Side-chain requirements of a minibinder against an Asticcacaulis N-acetyltransferase

A protein surface that mixes acidic, aromatic and aliphatic side chains poses a chemical problem: covering nonpolar groups is generally favorable, whereas taking water away from neighboring charges carries a cost. The site considered here, on an N-acetyltransferase from Asticcacaulis, is such a surface, formed by strands, adjoining loops and a short stretch of helix. All structures and effects on binding described below are computed estimates, and none has been tested by experiment.

Target sequence: MATAVIDNTAESRFELSVEGETAYADYHVIGDTLYIDYVYAPDALRGTGAAGKLMQGLVDTVSDRPQKIVPICGYAAAWLKRHRL

Starting binder sequence: SREEEKMVQIYIDVFHRMIRQDAPAESIRDFIKSLREFIRELEKKGGSRRGIERLKKAERILKRKYERKLREMQ

A model of the two together, with the target as the first chain:
Amino acid sequence: MATAVIDNTAESRFELSVEGETAYADYHVIGDTLYIDYVYAPDALRGTGAAGKLMQGLVDTVSDRPQKIVPICGYAAAWLKRHRL
Amino acid sequence: SREEEKMVQIYIDVFHRMIRQDAPAESIRDFIKSLREFIRELEKKGGSRRGIERLKKAERILKRKYERKLREMQ
């Protein structure tokens, strides 16, 4: 069972849980910029689109904020480019 | 430049977080790729030698950690 993408501010990461497995997008914030440090999905979630769903939820969440997104990790950078963000 | 020094520090901060949190191998591999690209960009632009050396040291440490994690997965 999939849940919504959650901004875990205490751990500075976005999370998506699917059937007991959790994918993460770690970040840090400097000023008005949110830097995406890296994105991880456990092997059980490979091929399920979990990392993409996580990125979409991250972007949706941050779009309500006066923040910019800067991808550090290659996956996030490629994802954002493909989605013209 | 000041913006360049800020970016160097951001990469260094990510490196420290990966070590502190024992990041999974796949994440380390992905970050190493991004780190190498940034280092090459700095070298082409004549960026700070100290900054470049800090980044290269971080890269070497991450490569050893990545290799260790691959062995542990077997």

The starting design is a helical minibinder of 74 residues that cannot be placed on the target with confidence. Each trial mutates the best design so far, called the incumbent, and is judged against it. All mutations are in the binder.

Trial 1. In silico, the affinity of the E26A variant is on par with that of the incumbent. The mutation removes a carboxylate from helix 2, and the new alanine makes no persistent contact with the target. Losing this charge appears to offer little by itself, and the starting design remains the incumbent.

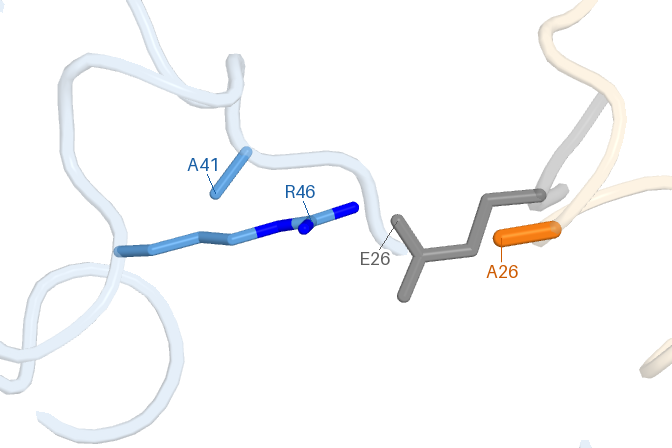
The E26A mutation is shown with target A41 and R46, with the old side chain in gray, the new one in orange and target residues in blue. The close-ups each come from a single predicted structure, whose polar contacts are dashed; only those that persist from model to model count as bonds in the text.

Trial 2. The P24S variant is predicted to bind less avidly than the incumbent. Binder P24 lies in the loop before helix 2. Neither design has a reliable placement, so contacts cannot explain the decline, although serine may loosen a turn that proline restrains. Proline is retained.

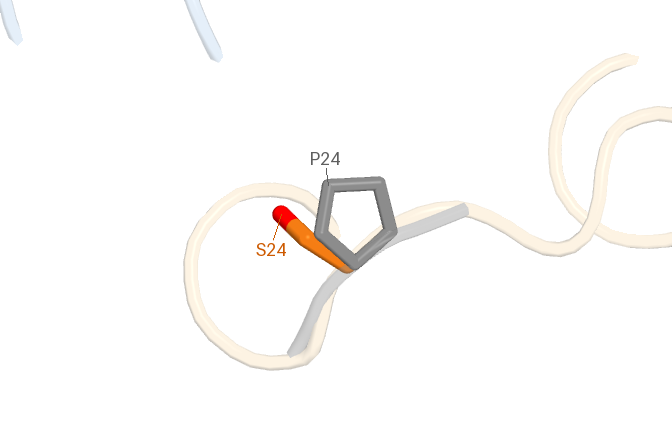
The P24S mutation is shown with the old binder laid onto the new pose and no target residue near enough to draw.

Trial 3. D30G on the binder brings predicted binding down relative to the incumbent. The binding geometry is uncertain both before and after the change. Glycine removes a polar side chain from helix 2 and generally destabilizes helices, and either effect could account for the loss. The mutation is discarded.

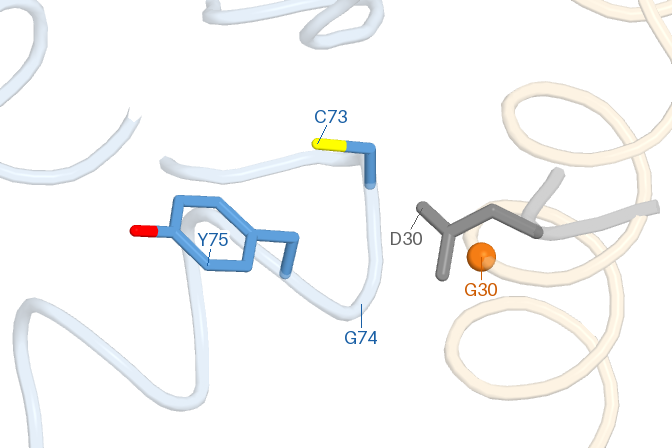
The D30G mutation is shown with target C73, G74 and Y75.

Trial 4. With R17Q, M18Q and A23L combined, modeled affinity probably sinks below that of the incumbent. Neutral amides replace a cation and a hydrophobic side chain in helix 1, while the following loop gains a leucine. Neither design settles into a well-defined complex, and the decline cannot be assigned to any one mutation. None is kept.

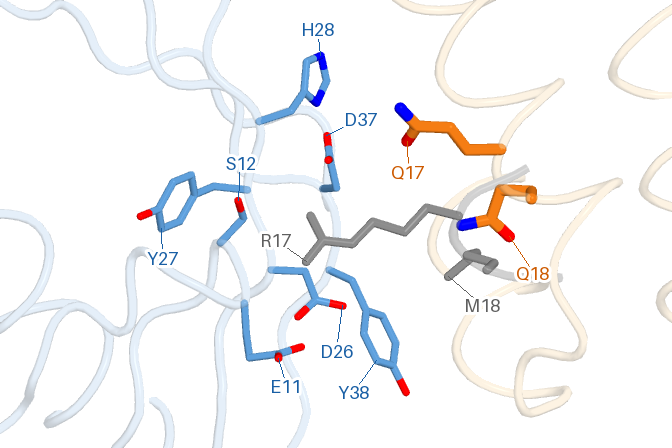
The R17Q and M18Q mutations are shown with target residues including D26, H28, D37 and Y38.

Trial 5. The expected effect of V14E, S27R and S34A together on affinity is detrimental. The set adds a negative charge to helix 1, and in helix 2 it adds a positive charge and removes serine hydroxyls. There are again no dependable contacts to compare. The new charges may be costly to bury, but their effects are not separated, and the starting design stands.

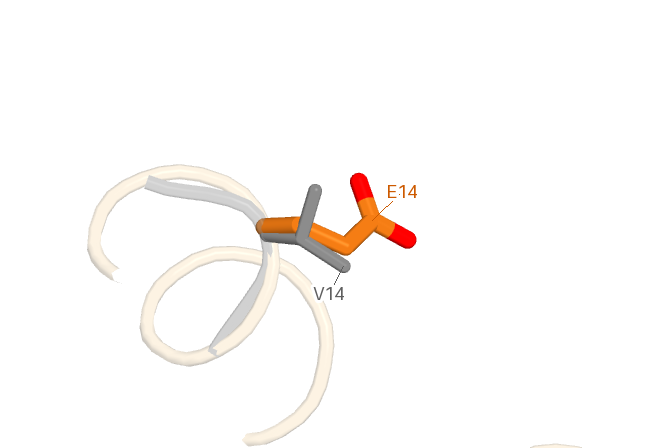
The V14E mutation is shown with the old binder superposed on the new pose and no target residue within drawing range.

Trial 6. With V14I in place, the binder is predicted to outperform the incumbent. Whereas the valine design has no clear placement, the variant docks with binder I14, in helix 1, against target D37 and I72. Isoleucine keeps the branched, nonpolar character of valine and extends it by a carbon, which plausibly supplies the reach needed to meet target I72. The variant becomes the incumbent.

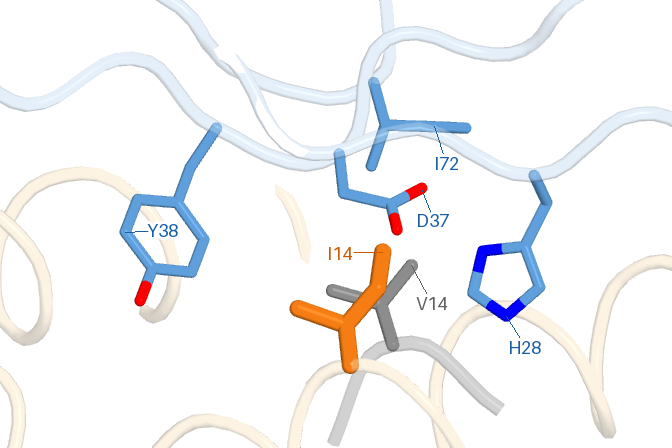
The V14I mutation is shown with target H28, D37, Y38 and I72.

Trial 7. In silico, the affinity of the I14H variant declines sharply relative to the incumbent. Isoleucine rests against target D37 and I72, but with histidine the complex is no longer well defined. A flat, polar imidazole is presumably a poor substitute for an aliphatic group here, even with an aspartate nearby. Binder I14 is retained.

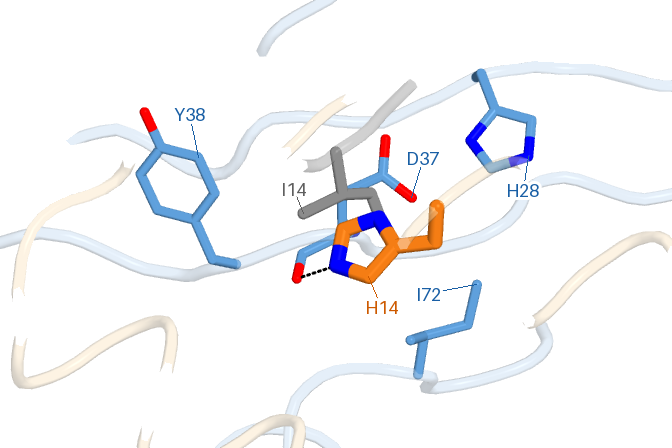
The I14H mutation is shown with target H28, D37, Y38 and I72.

Trial 8. The K63E variant is expected to bind about as well as the incumbent. Neither lysine nor glutamate at this helix 3 position maintains contact with the target, which probably explains why even a charge reversal is tolerated. The mutation is not carried forward.

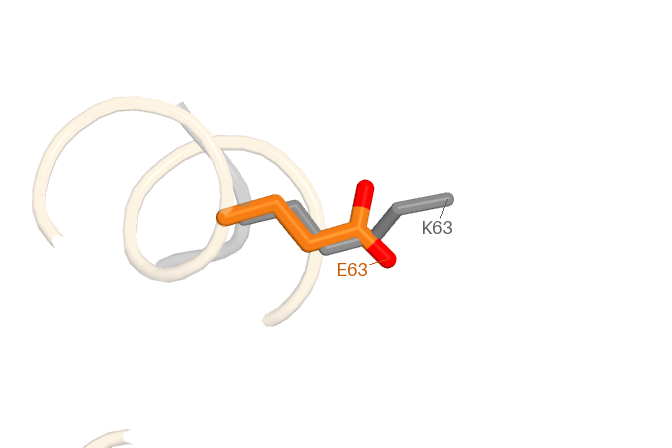
The K63E mutation is shown with no target residue close enough to draw.

Trial 9. D13E on the binder leaves predicted binding flat against the incumbent. The aspartate in helix 1 only grazes target H28, and the longer glutamate does the same. The position seems to lie at the rim of the interface, where extending an acid changes little. The incumbent is unchanged.

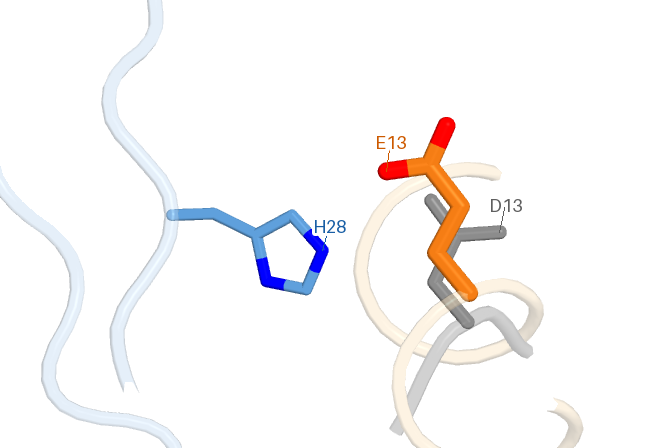
The D13E mutation is shown with target H28.

Trial 10. The modeled affinity of the S27L variant probably rises above that of the incumbent. Serine at this helix 2 position contacts target Y38, and leucine keeps that contact while also reaching target Y40. Tyrosine rings offer broad nonpolar faces, which leucine is likely to cover better than a small hydroxyl-bearing side chain can. S27L joins V14I in the incumbent.

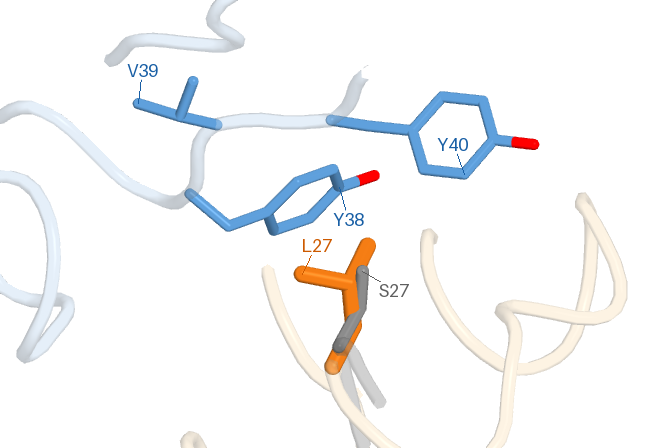
The S27L mutation is shown with target Y38, V39 and Y40.

Trial 11. The predicted effect of L27F on affinity is strongly detrimental. Leucine lies against target Y38 and Y40, whereas the phenylalanine variant cannot be positioned reliably. Hydrophobicity alone thus appears insufficient, and the larger, rigid ring may not fit the space beside these tyrosines. Leucine stays.

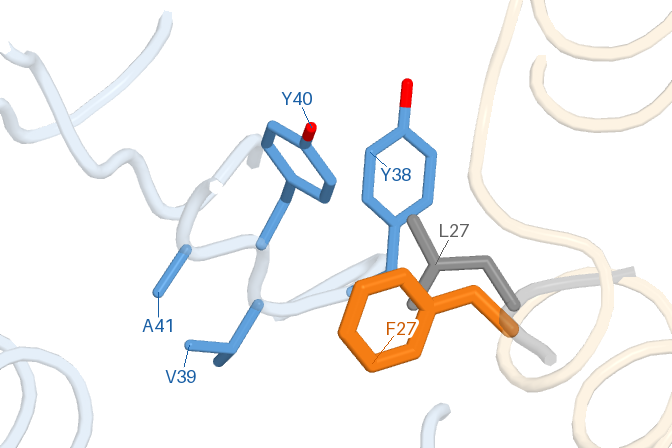
The L27F mutation is shown with target Y38, V39, Y40 and A41, with the variant laid onto the earlier design's pose.

Trial 12. With R17H in place, the binder is predicted to underperform the incumbent by a wide margin. Binder R17, in helix 1, lies against target D26, forms a salt bridge with it and hydrogen bonds to the backbone of target E11. The histidine variant loses any dependable binding geometry. Histidine is shorter and mostly uncharged at neutral pH, so it probably lacks both the reach and the charge that suit this acidic patch. The mutation is rejected.

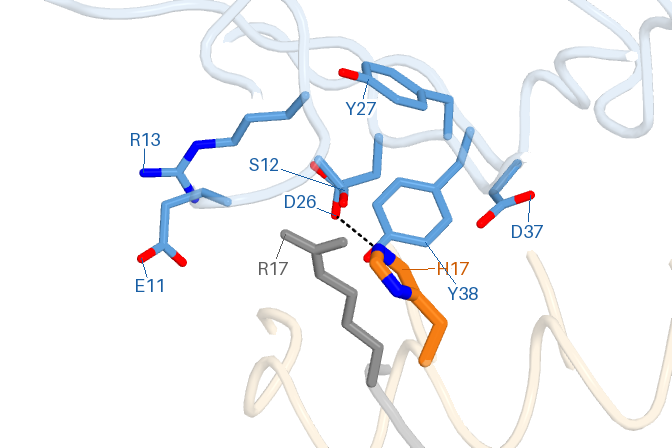
The R17H mutation is shown with target residues including E11, D26, D37 and Y38.

Trial 13. In silico, the affinity of the Y11R variant improves over that of the incumbent. Both side chains at this helix 1 position contact target I72, which arginine can do through its methylene groups. Elsewhere, binder K6 gains a hydrogen bond to target Y35. The unchanged local contact does not explain the improvement, though a small shift of the helix or added positive charge near an acidic site could contribute. Y11R is carried forward.

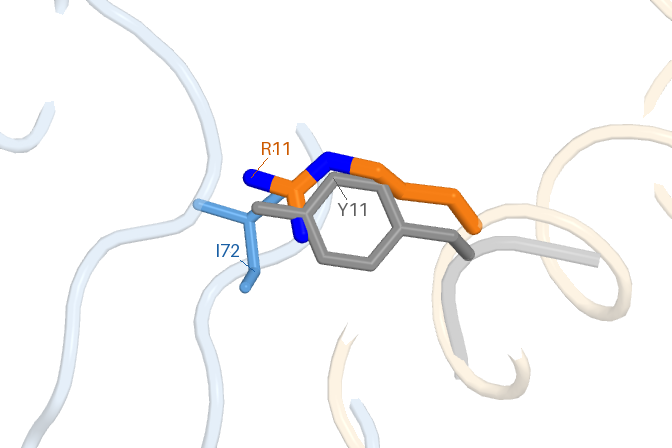
The Y11R mutation is shown with target I72.

Trial 14. With R17K, E26Y and F31M combined, computed affinity probably rises above that of the incumbent. Binder K17 preserves the packing and salt bridge that arginine makes with target D26, and adds a salt bridge to target D37 and contact with target Y38. In helix 2, binder E26 touches target Y40 but sits near the like charge of target D43; the replacing tyrosine instead hydrogen bonds to the backbone of target A41 and lies against target R46. Binder M31 reaches target C73, where phenylalanine has no lasting contact. Elsewhere, binder Q21 gains a hydrogen bond to target Y38, and binder D30 settles against target G74 and hydrogen bonds to its backbone. The bond from binder K6 to target Y35 is lost, as is the packing of binder D13 against target H28. Better charge pairing and closer seating of helix 2 are plausible causes, but no single mutation can be credited. All three enter the incumbent.

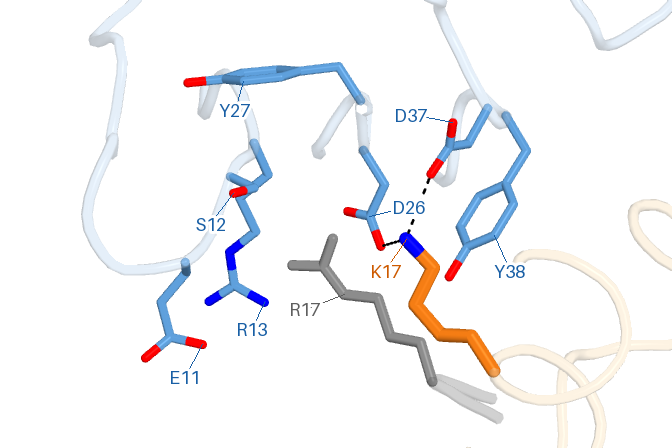
The R17K mutation is shown with target residues including E11, D26, D37 and Y38.

Trial 15. I10D, D13N and L27Y on the binder bring predicted binding far below that of the incumbent. Before the change, binder I10 in helix 1 nestles among target I30, Y35 and I72, binder D13 skims target H28, and binder L27 covers target Y38 and Y40. Afterward, no placement is reliable. Aspartate at position 10 would put a charge into a hydrophobic cluster, and tyrosine at position 27 recalls the ring disfavored in trial 11. Either could be responsible, and a contribution from D13N is not excluded. The set is discarded.

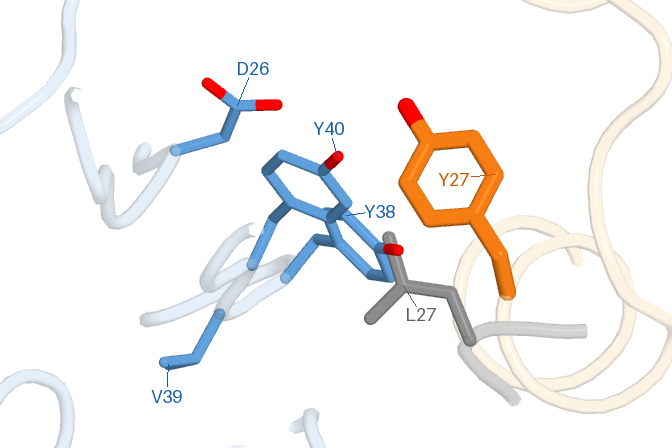
The L27Y mutation is shown with target D26, Y38, V39 and Y40.

Trial 16. The modeled affinity of the K6I variant probably stays level with that of the incumbent. Lysine at this helix 1 position has no sustained contact in the incumbent, whereas isoleucine meets target I30 and Y35. Binder M7 also gains contact with target I72, and binder D13 a hydrogen bond to target H28. The contacts do not explain why these additions bring no predicted benefit. The mutation is not adopted.

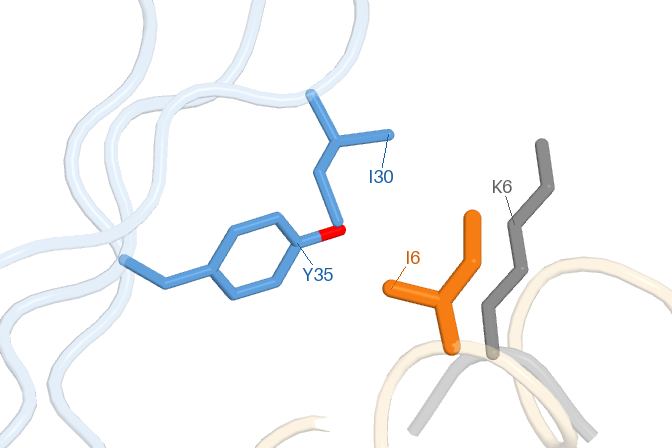
The K6I mutation is shown with target I30 and Y35.

Trial 17. The expected effect of M18F on affinity is detrimental. Both residues lie against target Y38 from helix 1, but the surrounding interface rearranges. Binder I14, M31 and S34 gain contacts with target H28, Y38 and C73, respectively. Meanwhile, binder I10 loses target I72, binder I14 loses target Y38, and the salt bridge from binder K17 to target D37 breaks. The rigid ring may displace its neighbors from interactions that flexible methionine accommodates. Methionine is retained.

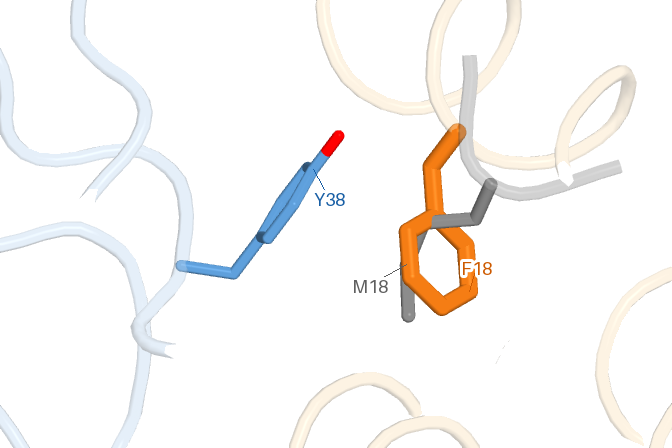
The M18F mutation is shown with target Y38.

The best design overall is the product of trial 14, carrying Y11R, V14I, R17K, E26Y, S27L and F31M. Its predicted binding is far better than that of the starting design, and its interface is modeled with confidence.

Final binder sequence: SREEEKMVQIRIDIFHKMIRQDAPAYLIRDMIKSLREFIRELEKKGGSRRGIERLKKAERILKRKYERKLREMQ

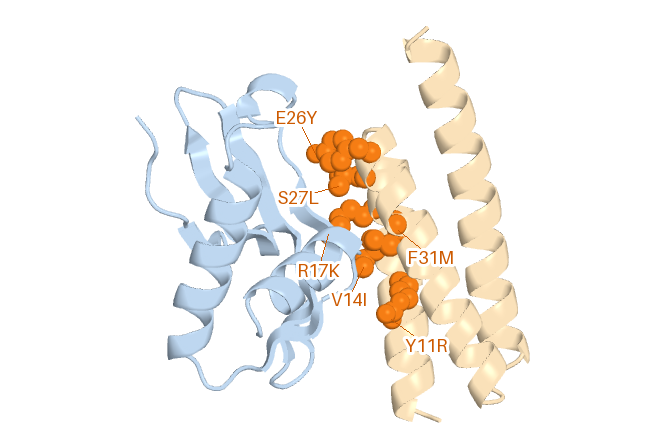
The whole final complex is shown with the target in pale blue, the binder in pale orange and side chains that differ from the start as orange spheres.

The predictions favor a binder that covers the nonpolar parts of this site with aliphatic side chains from helices 1 and 2. The clearest preferences are isoleucine at binder position 14, against target D37, Y38 and I72, and leucine at position 27, against target Y38 and Y40. Methionine is preferred to phenylalanine at binder position 18, and arginine to tyrosine at position 11. Binder M7, I10, P24 and M31 extend the packing over target I30, Y35, Y40, I72 and C73, although their individual contributions to the final interface are not isolated.

Around this core, the predictions favor a long cationic side chain at binder position 17, where lysine pairs with target D26 and D37. Polar groups complete the modeled interface: binder Q21 hydrogen bonds to target Y38, while binder Y26 bonds to the target backbone at A41, binder D30 at G74 and Y75, and binder S34 at I72. The predictions disfavor histidine at binder positions 14 and 17, phenylalanine at 18 and 27 and, at least in the starting design, serine at 24 and glycine at 30. Charges at binder positions 10, 14 and 27 and tyrosine at 27 also seem best avoided, though that evidence comes only from combined mutations.